The target is a putative DUF788 domain-containing protein from Hamiltosporidium.

Target sequence: MAGTSSKKILKRNNEIIKNLKNLETFVLIVSCILYRPLSINKIMIFIFKSFPELFGIFFIYKSGYRKEKDKEYYVSLDSKGIISMLFDFVYISQITKILTYFYNSFYFLYFILIISIVYEFYFRFKLRK

The site is mostly helical and rich in phenylalanine and other hydrophobic residues, interspersed with lysines and arginines. Every structure and binding outcome here is computed, and none is measured.

Starting minibinder, 63 residues: PSIEEVVEAAIKLFKSTDKALYYEHKYPDEDGEGFEKVFKAIIELAENAIEFLKKAWELLASL

Modelled complex:
């Protein structure tokens, strides 16, 4: 049972990660064409602007596999909780980076994400009674 | 801010993120105590993210 379930979770996780990497590659290419980071200063700013999505992708990748002492197990990447919040964060970061090339006011998308997360925890806490 | 300060802020951010993921796995949905531990870890993560981004931008702008 555990061995078979682990195999399915691993296969599912690998497909999710592959799709996420493909999407990020597309986002990097498009944003690189838009921002045209042709000097050292512009390249450093481009890396800084890309950090949120890369941070999220790194931790999505890391969260799918756990090794504790003498036990290995997989966590499904389509789980609810912090993992789903990481995916939302990555998608918002990707969209925001591209859109802020046109207008910086698109950074407001991060506030929408933050409000949604706080709202979710507020209702979970209040409804636990 | 110095490069060392930015690196230390980055390390705090990465460690608190890993801690939040670990706590969610360890305390998935047993009771309110598990929920509160995960929530507090997320708040700590958010604080560390803001600190890191602020210091990193300030360093970048000084160049």
């Amino acid at each position: 049972m555990a061995g078979t379930s682990s195999k399915k979770i691993l296969k599912r996780n690998n497909e999710i990660i592959k799709n996420l990497k493909n999407l990020e590659t597309f986002v990097l290419i498009v944003s690189c064409i838009l921002y045209r980071p042709l000097s050292i200063n512009k390249i450093m700013i481009f890396i800084f602007k890309s950090f949120p999505e890369l941070f999220g992708i790194f931790f999505i990748y890391k969260s799918g596999y756990r090794k504790e002492k003498d036990k290995e197990y997989y966590v499904s990447l389509d789980s609810k909780g912090i993992i789903s919040m990481l995916f939302d964060f990555v998608y918002i970061s990707q969209i925001t980076k591209i859109l802020t090339y046109f207008y910086n006011s698109f950074y407001f998308l991060y506030f929408i994400l933050i409000i949604s997360i706080v709202y979710e925890f507020y209702f979970r806490f209040k409804l636990r009674k | 801010p110095s490069i060392e300060e930015v690196v230390e802020a980055a390390i705090k951010l990465f460690k608190s993120t890993d801690k939040a993921l670990y706590y969610e796995h360890k305390y998935p949905d047993e009771d309110g105590e598990g929920f509160e531990k995960v929530f507090k870890a997320i708040i700590e993560l958010a604080e560390n993210a803001i600190e890191f981004l602020k210091k990193a931008w300030e360093l970048l702008a000084s160049l």

On the binder's first helix, L13, F14, T17 and L21 cover a patch around target F51, F55 and F59. On its second helix, F35, F39 and I42 meet target F121, while L53, A56, W57 and L60 gather around target F48. Each mutant is made from the current lead, initially this design.

D18E with L53K is far less likely to bind, by the model. Binder D18 forms salt bridges with target K62 and R66, and L53 rests on target F48. The mutant cannot be placed reliably. Glutamate keeps the charge but reaches farther, while lysine brings charge to a hydrophobic contact, so either could be responsible.

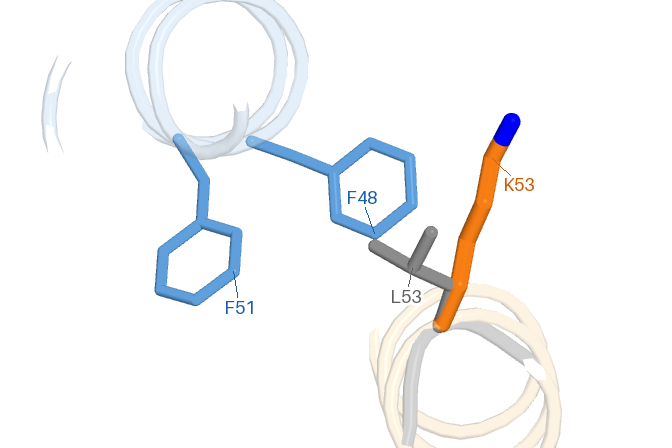
L53K overlaid on the earlier pose near target F48 and F51, with the old side chain gray, the new one orange and target residues blue. Dashes in these pictures mark polar contacts in a single prediction; only those that persist from model to model count as bonds in the text.

L21F with L60F is predicted to weaken binding greatly. Binder L21 sits among target F59, S63, I82 and L86, and L60 against target M44, I45 and F48. No dependable complex emerges, perhaps because a rigid ring is too bulky for one or both spaces.

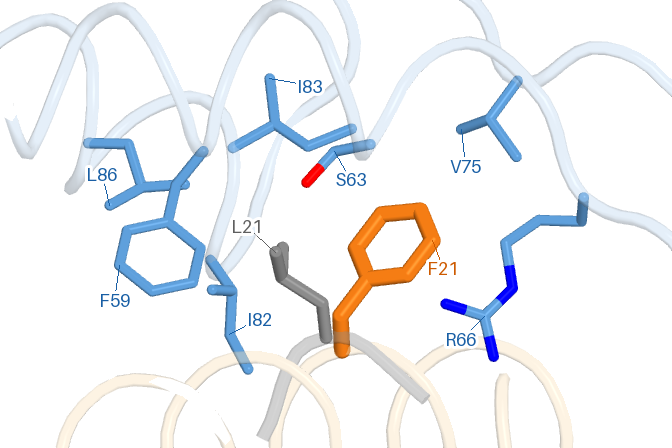
L21F among target F59, S63, I82 and L86.

Combining L13I and F39Y makes binding much less likely in the model. The original side chains touch target F51 and F55, and target F121, respectively, but the mutant's placement is uncertain. Isoleucine branches closer to the backbone and tyrosine adds a polar hydroxyl, either of which might disturb close packing.

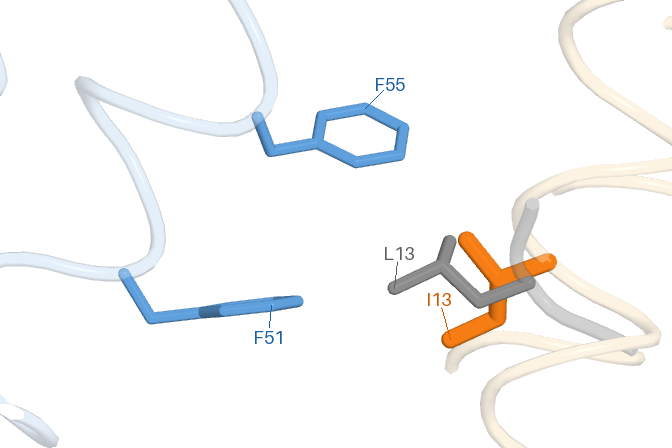
L13I beside target F51 and F55.

W57A is predicted to weaken binding. The tryptophan lies against target F48, which alanine only grazes, and binder F35 also loses contact with target R124. The large ring probably supplies useful hydrophobic cover.

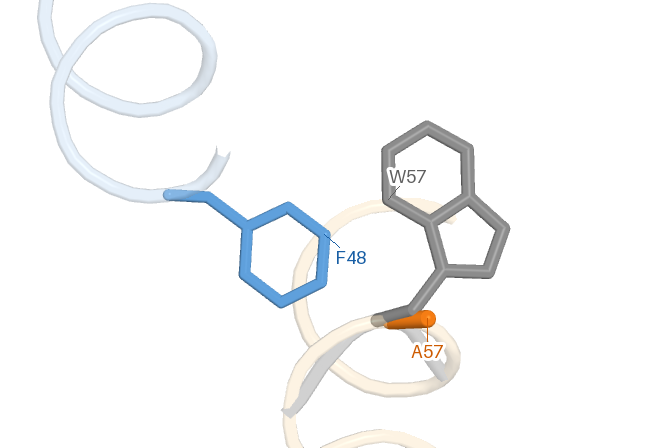
W57A beside target F48.

With D31W, the modelled chance of binding falls sharply. D31 lies in a binder loop and has no consistent target partner, so the contacts do not explain the result. The mutant has no trustworthy bound arrangement to inspect.

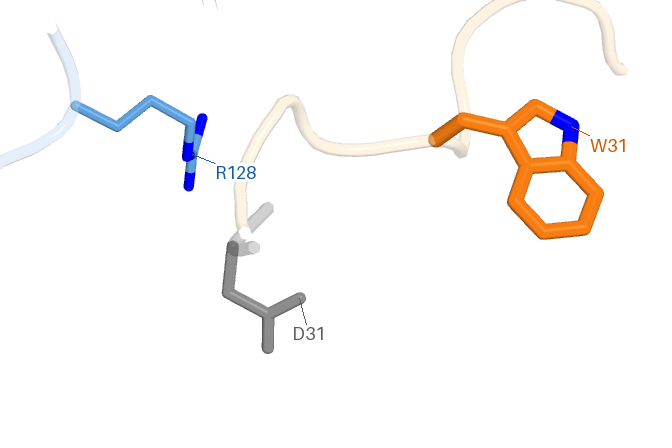
D31W overlaid on the earlier pose near target R128.

L21F alone is far less likely to bind, by the model. Leucine's fit among target F59, S63, I82 and L86 again gives way to an uncertain complex. This mutation is therefore damaging without L60F, which suggests that the pocket selects for shape as well as hydrophobicity.

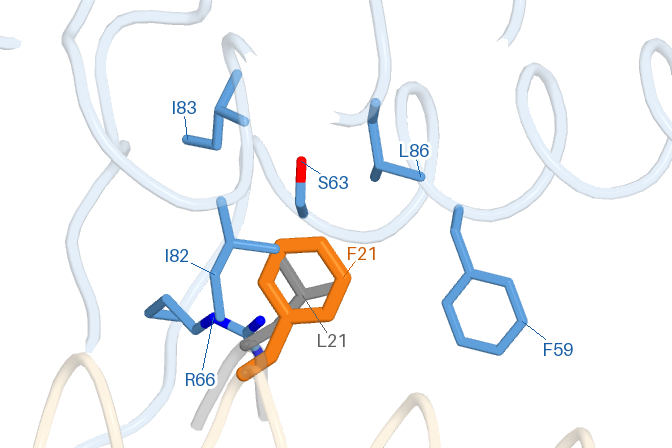
L21F with target F59, S63, R66, I82 and L86.

W57F with L60T brings a large predicted loss of binding. Both original residues cover target F48, and L60 also reaches target M44 and I45. The model cannot settle on a placement for the mutant. Both replacements are smaller and threonine is more polar, so the pair may leave this patch poorly covered.

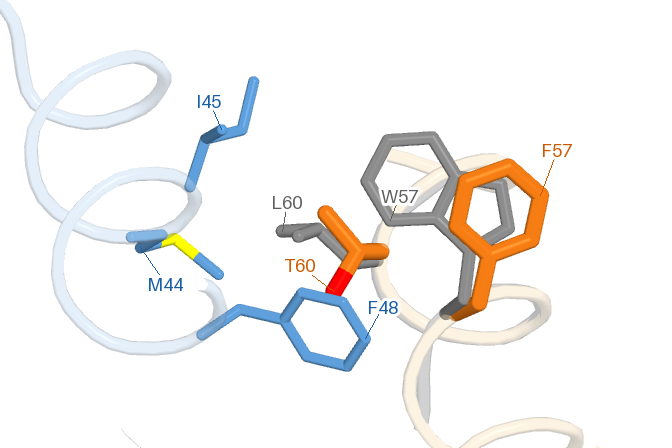
W57F and L60T overlaid on the earlier pose near target M44, I45 and F48.

E24K with F52L is much less likely to bind, according to the model. Binder E24 lies against target G81 and I82 and hydrogen-bonds to the I82 backbone, while binder F52 meets target F51. The new contacts are unresolved. Lysine's side chain cannot accept a hydrogen bond and leucine gives up an aromatic ring, but their effects cannot be separated here.

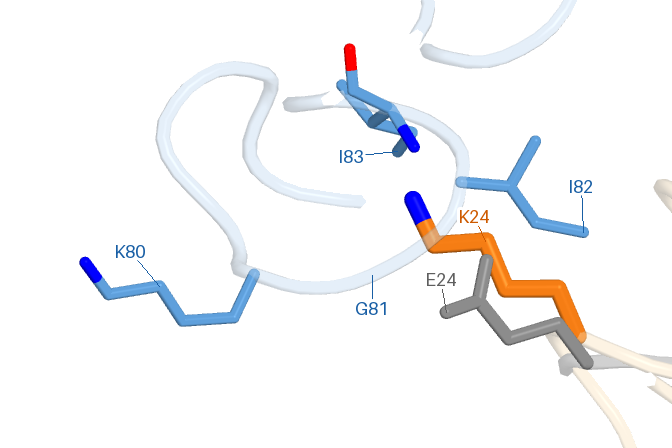
E24K overlaid on the earlier pose near target K80, G81, I82 and I83.

Pairing E24L with L53F is predicted to weaken binding severely. No reliable complex is obtained. Leucine removes the carboxylate that bonds to the backbone of target I82, and phenylalanine enlarges the side chain facing target F48. A lost polar anchor and crowding are both plausible causes.

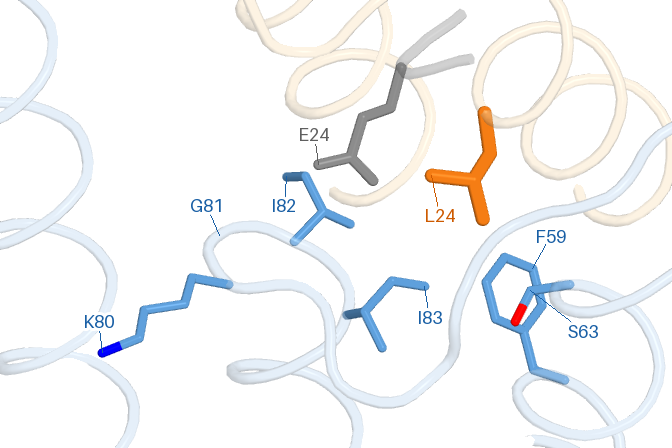
E24L near target K80, G81, I82 and I83.

D18K with L21R leaves the design far less likely to bind in the model. The acid that pairs with target K62 and R66 turns positive, as does the leucine tucked against target F59, I82 and L86. Repulsion and the cost of burying a charge could both contribute, though the mutant's structure is too uncertain to show either.

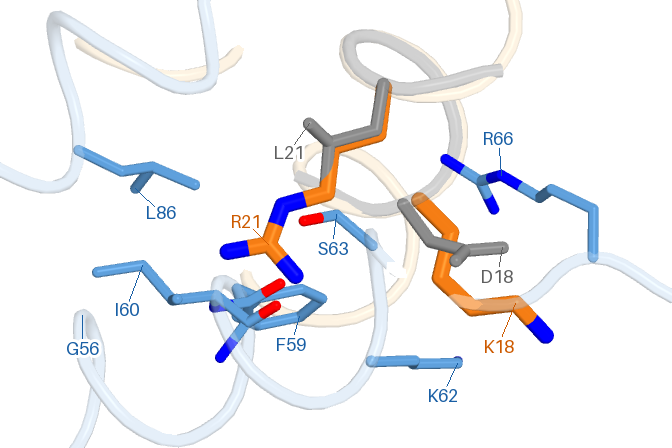
D18K and L21R overlaid on the earlier pose near target F59, K62, R66 and L86.

E36D with I42F is predicted to strengthen binding. On the second helix, binder I42 touches target I82 and F121, whereas F42 reaches target I117 and F121. Neither acid at position 36 makes a steady contact at this stage. The larger ring may fill the hydrophobic space better, but neither mutation is tested alone. Both carry forward in the current lead.

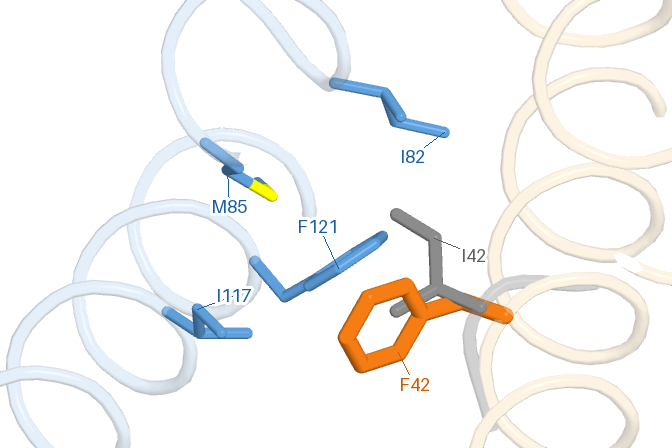
I42F among target I82, M85, I117 and F121.

Adding F39L and F52M makes binding far less likely, by the model. Binder L39 still touches target F121, but M52 does not keep the contact that F52 makes with target F51. Binder L53 also loses target F51, and binder L63 loses target M44. Although F42 gains target I82 and M85, this apparently does not make up for the loss of the aromatic rings.

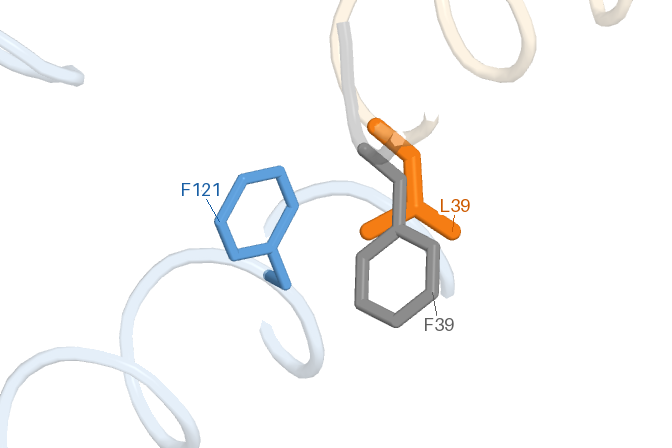
F39L beside target F121.

F35D sharply weakens predicted binding. In the current lead, binder F35 nestles among target F121, R124, F125 and R128, and with aspartate the binder has no convincing placement. An acid might seem suited to the arginines, but this spot appears to need a broad nonpolar face against their long side chains and the neighboring rings.

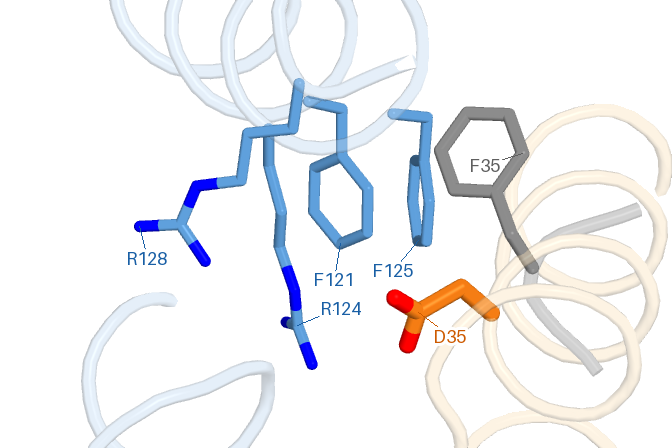
F35D among target F121, R124, F125 and R128.

The V38E mutant is much less likely to bind in the model. Binder V38, on the second helix, only brushes target I82, F121 and R124, and glutamate keeps just a faint contact with R124. The salt bridge from binder E24 to target R124 disappears, as does the contact of binder L53 with target F51. The added charge may disrupt the pairing around that arginine without replacing it.

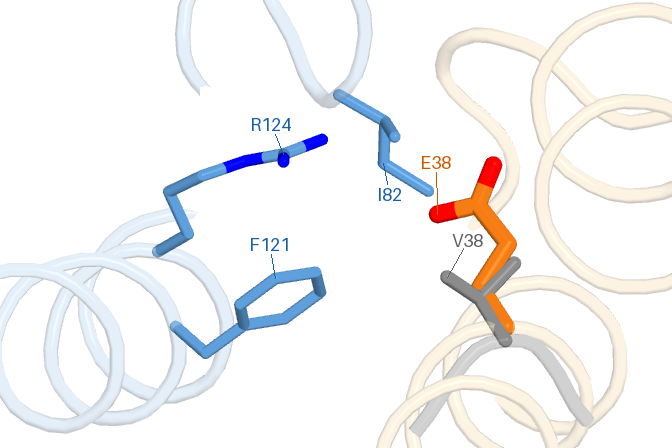
V38E near target I82, F121 and R124.

For T17F, the model predicts far weaker binding. The compact threonine on the first helix fits against target F55 and F59, while the mutant yields no credible complex. Although the surroundings are aromatic, there is probably too little room for another ring.

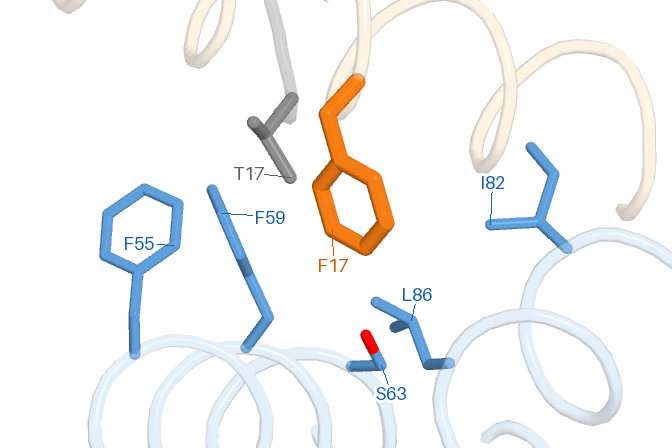
T17F near target F55, F59, I82 and L86.

E24D is more likely to bind, by the model. In the current lead, binder E24 touches target G81 and I82 and forms a salt bridge with target R124, but lacks the backbone hydrogen bond of the starting design. D24 gives up G81, keeps the I82 packing and the salt bridge, and regains the bond to the I82 backbone. The shorter acid seems able to serve both partners at once, and this mutant becomes the current lead.

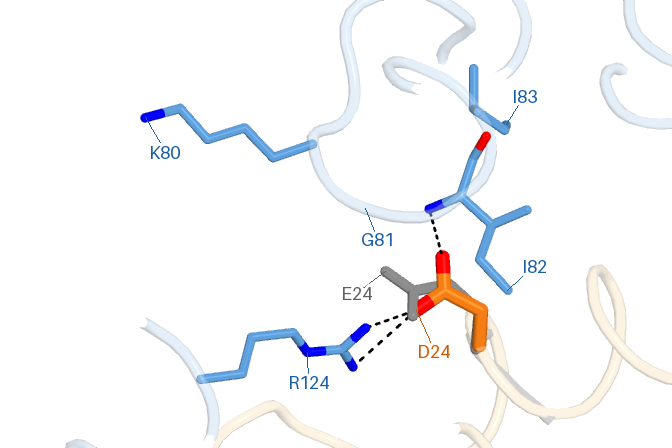
E24D near target G81, I82 and R124.

F35E is predicted to weaken binding greatly. Glutamate lies against target R128 and forms a salt bridge with it, but loses phenylalanine's contacts with target F121, R124 and F125. Taken with F35D, this suggests that complementary charge is a poor substitute for the ring's packing.

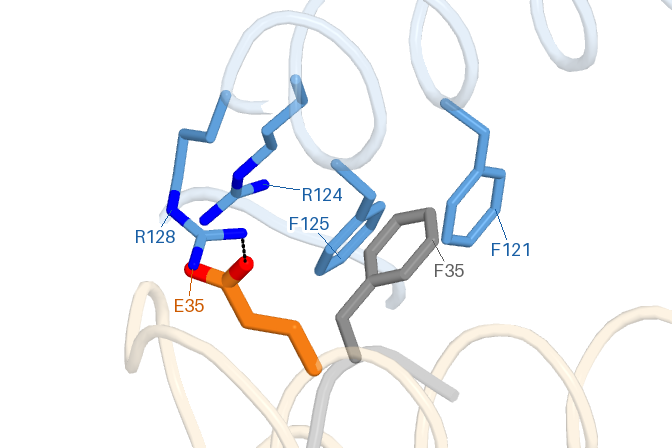
F35E among target F121, R124, F125 and R128.

The best design carries E24D, E36D and I42F. By the model, it is far more likely to bind than the starting design, and its interface is predicted with confidence.

Final sequence: PSIEEVVEAAIKLFKSTDKALYYDHKYPDEDGEGFDKVFKAFIELAENAIEFLKKAWELLASL

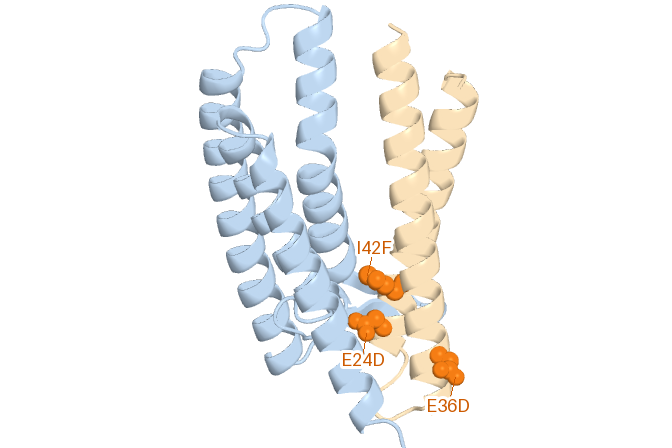
The final complex, with the target pale blue, the binder pale orange and the side chains changed by E24D, E36D and I42F as orange spheres.

The predictions favor a binder that covers this target's phenylalanines with closely fitted side chains. On the first helix, L13 and F14 lie against target F51 and F55, with a compact residue at 17 and leucine at 21 beside target F59. On the second, the favored set is phenylalanine at 35, 39 and 42 around target F121, F52 against target F51, and L53, a large W57 and L60 around target F48. Support is most direct for binder positions 17, 21, 35 and 57, where single mutations isolate the effect.

Acids suit the model where they complement that packing: a short one at binder position 24 links the target's I82 backbone and R124, and in the final complex D18 pairs with target K62 and R66, D29 with target R124, and D36 with target R128. The predictions argue against acids at binder positions 35 and 38 despite the nearby arginines, and against phenylalanine at 17 or 21, tryptophan at loop position 31, and trimming W57 to alanine.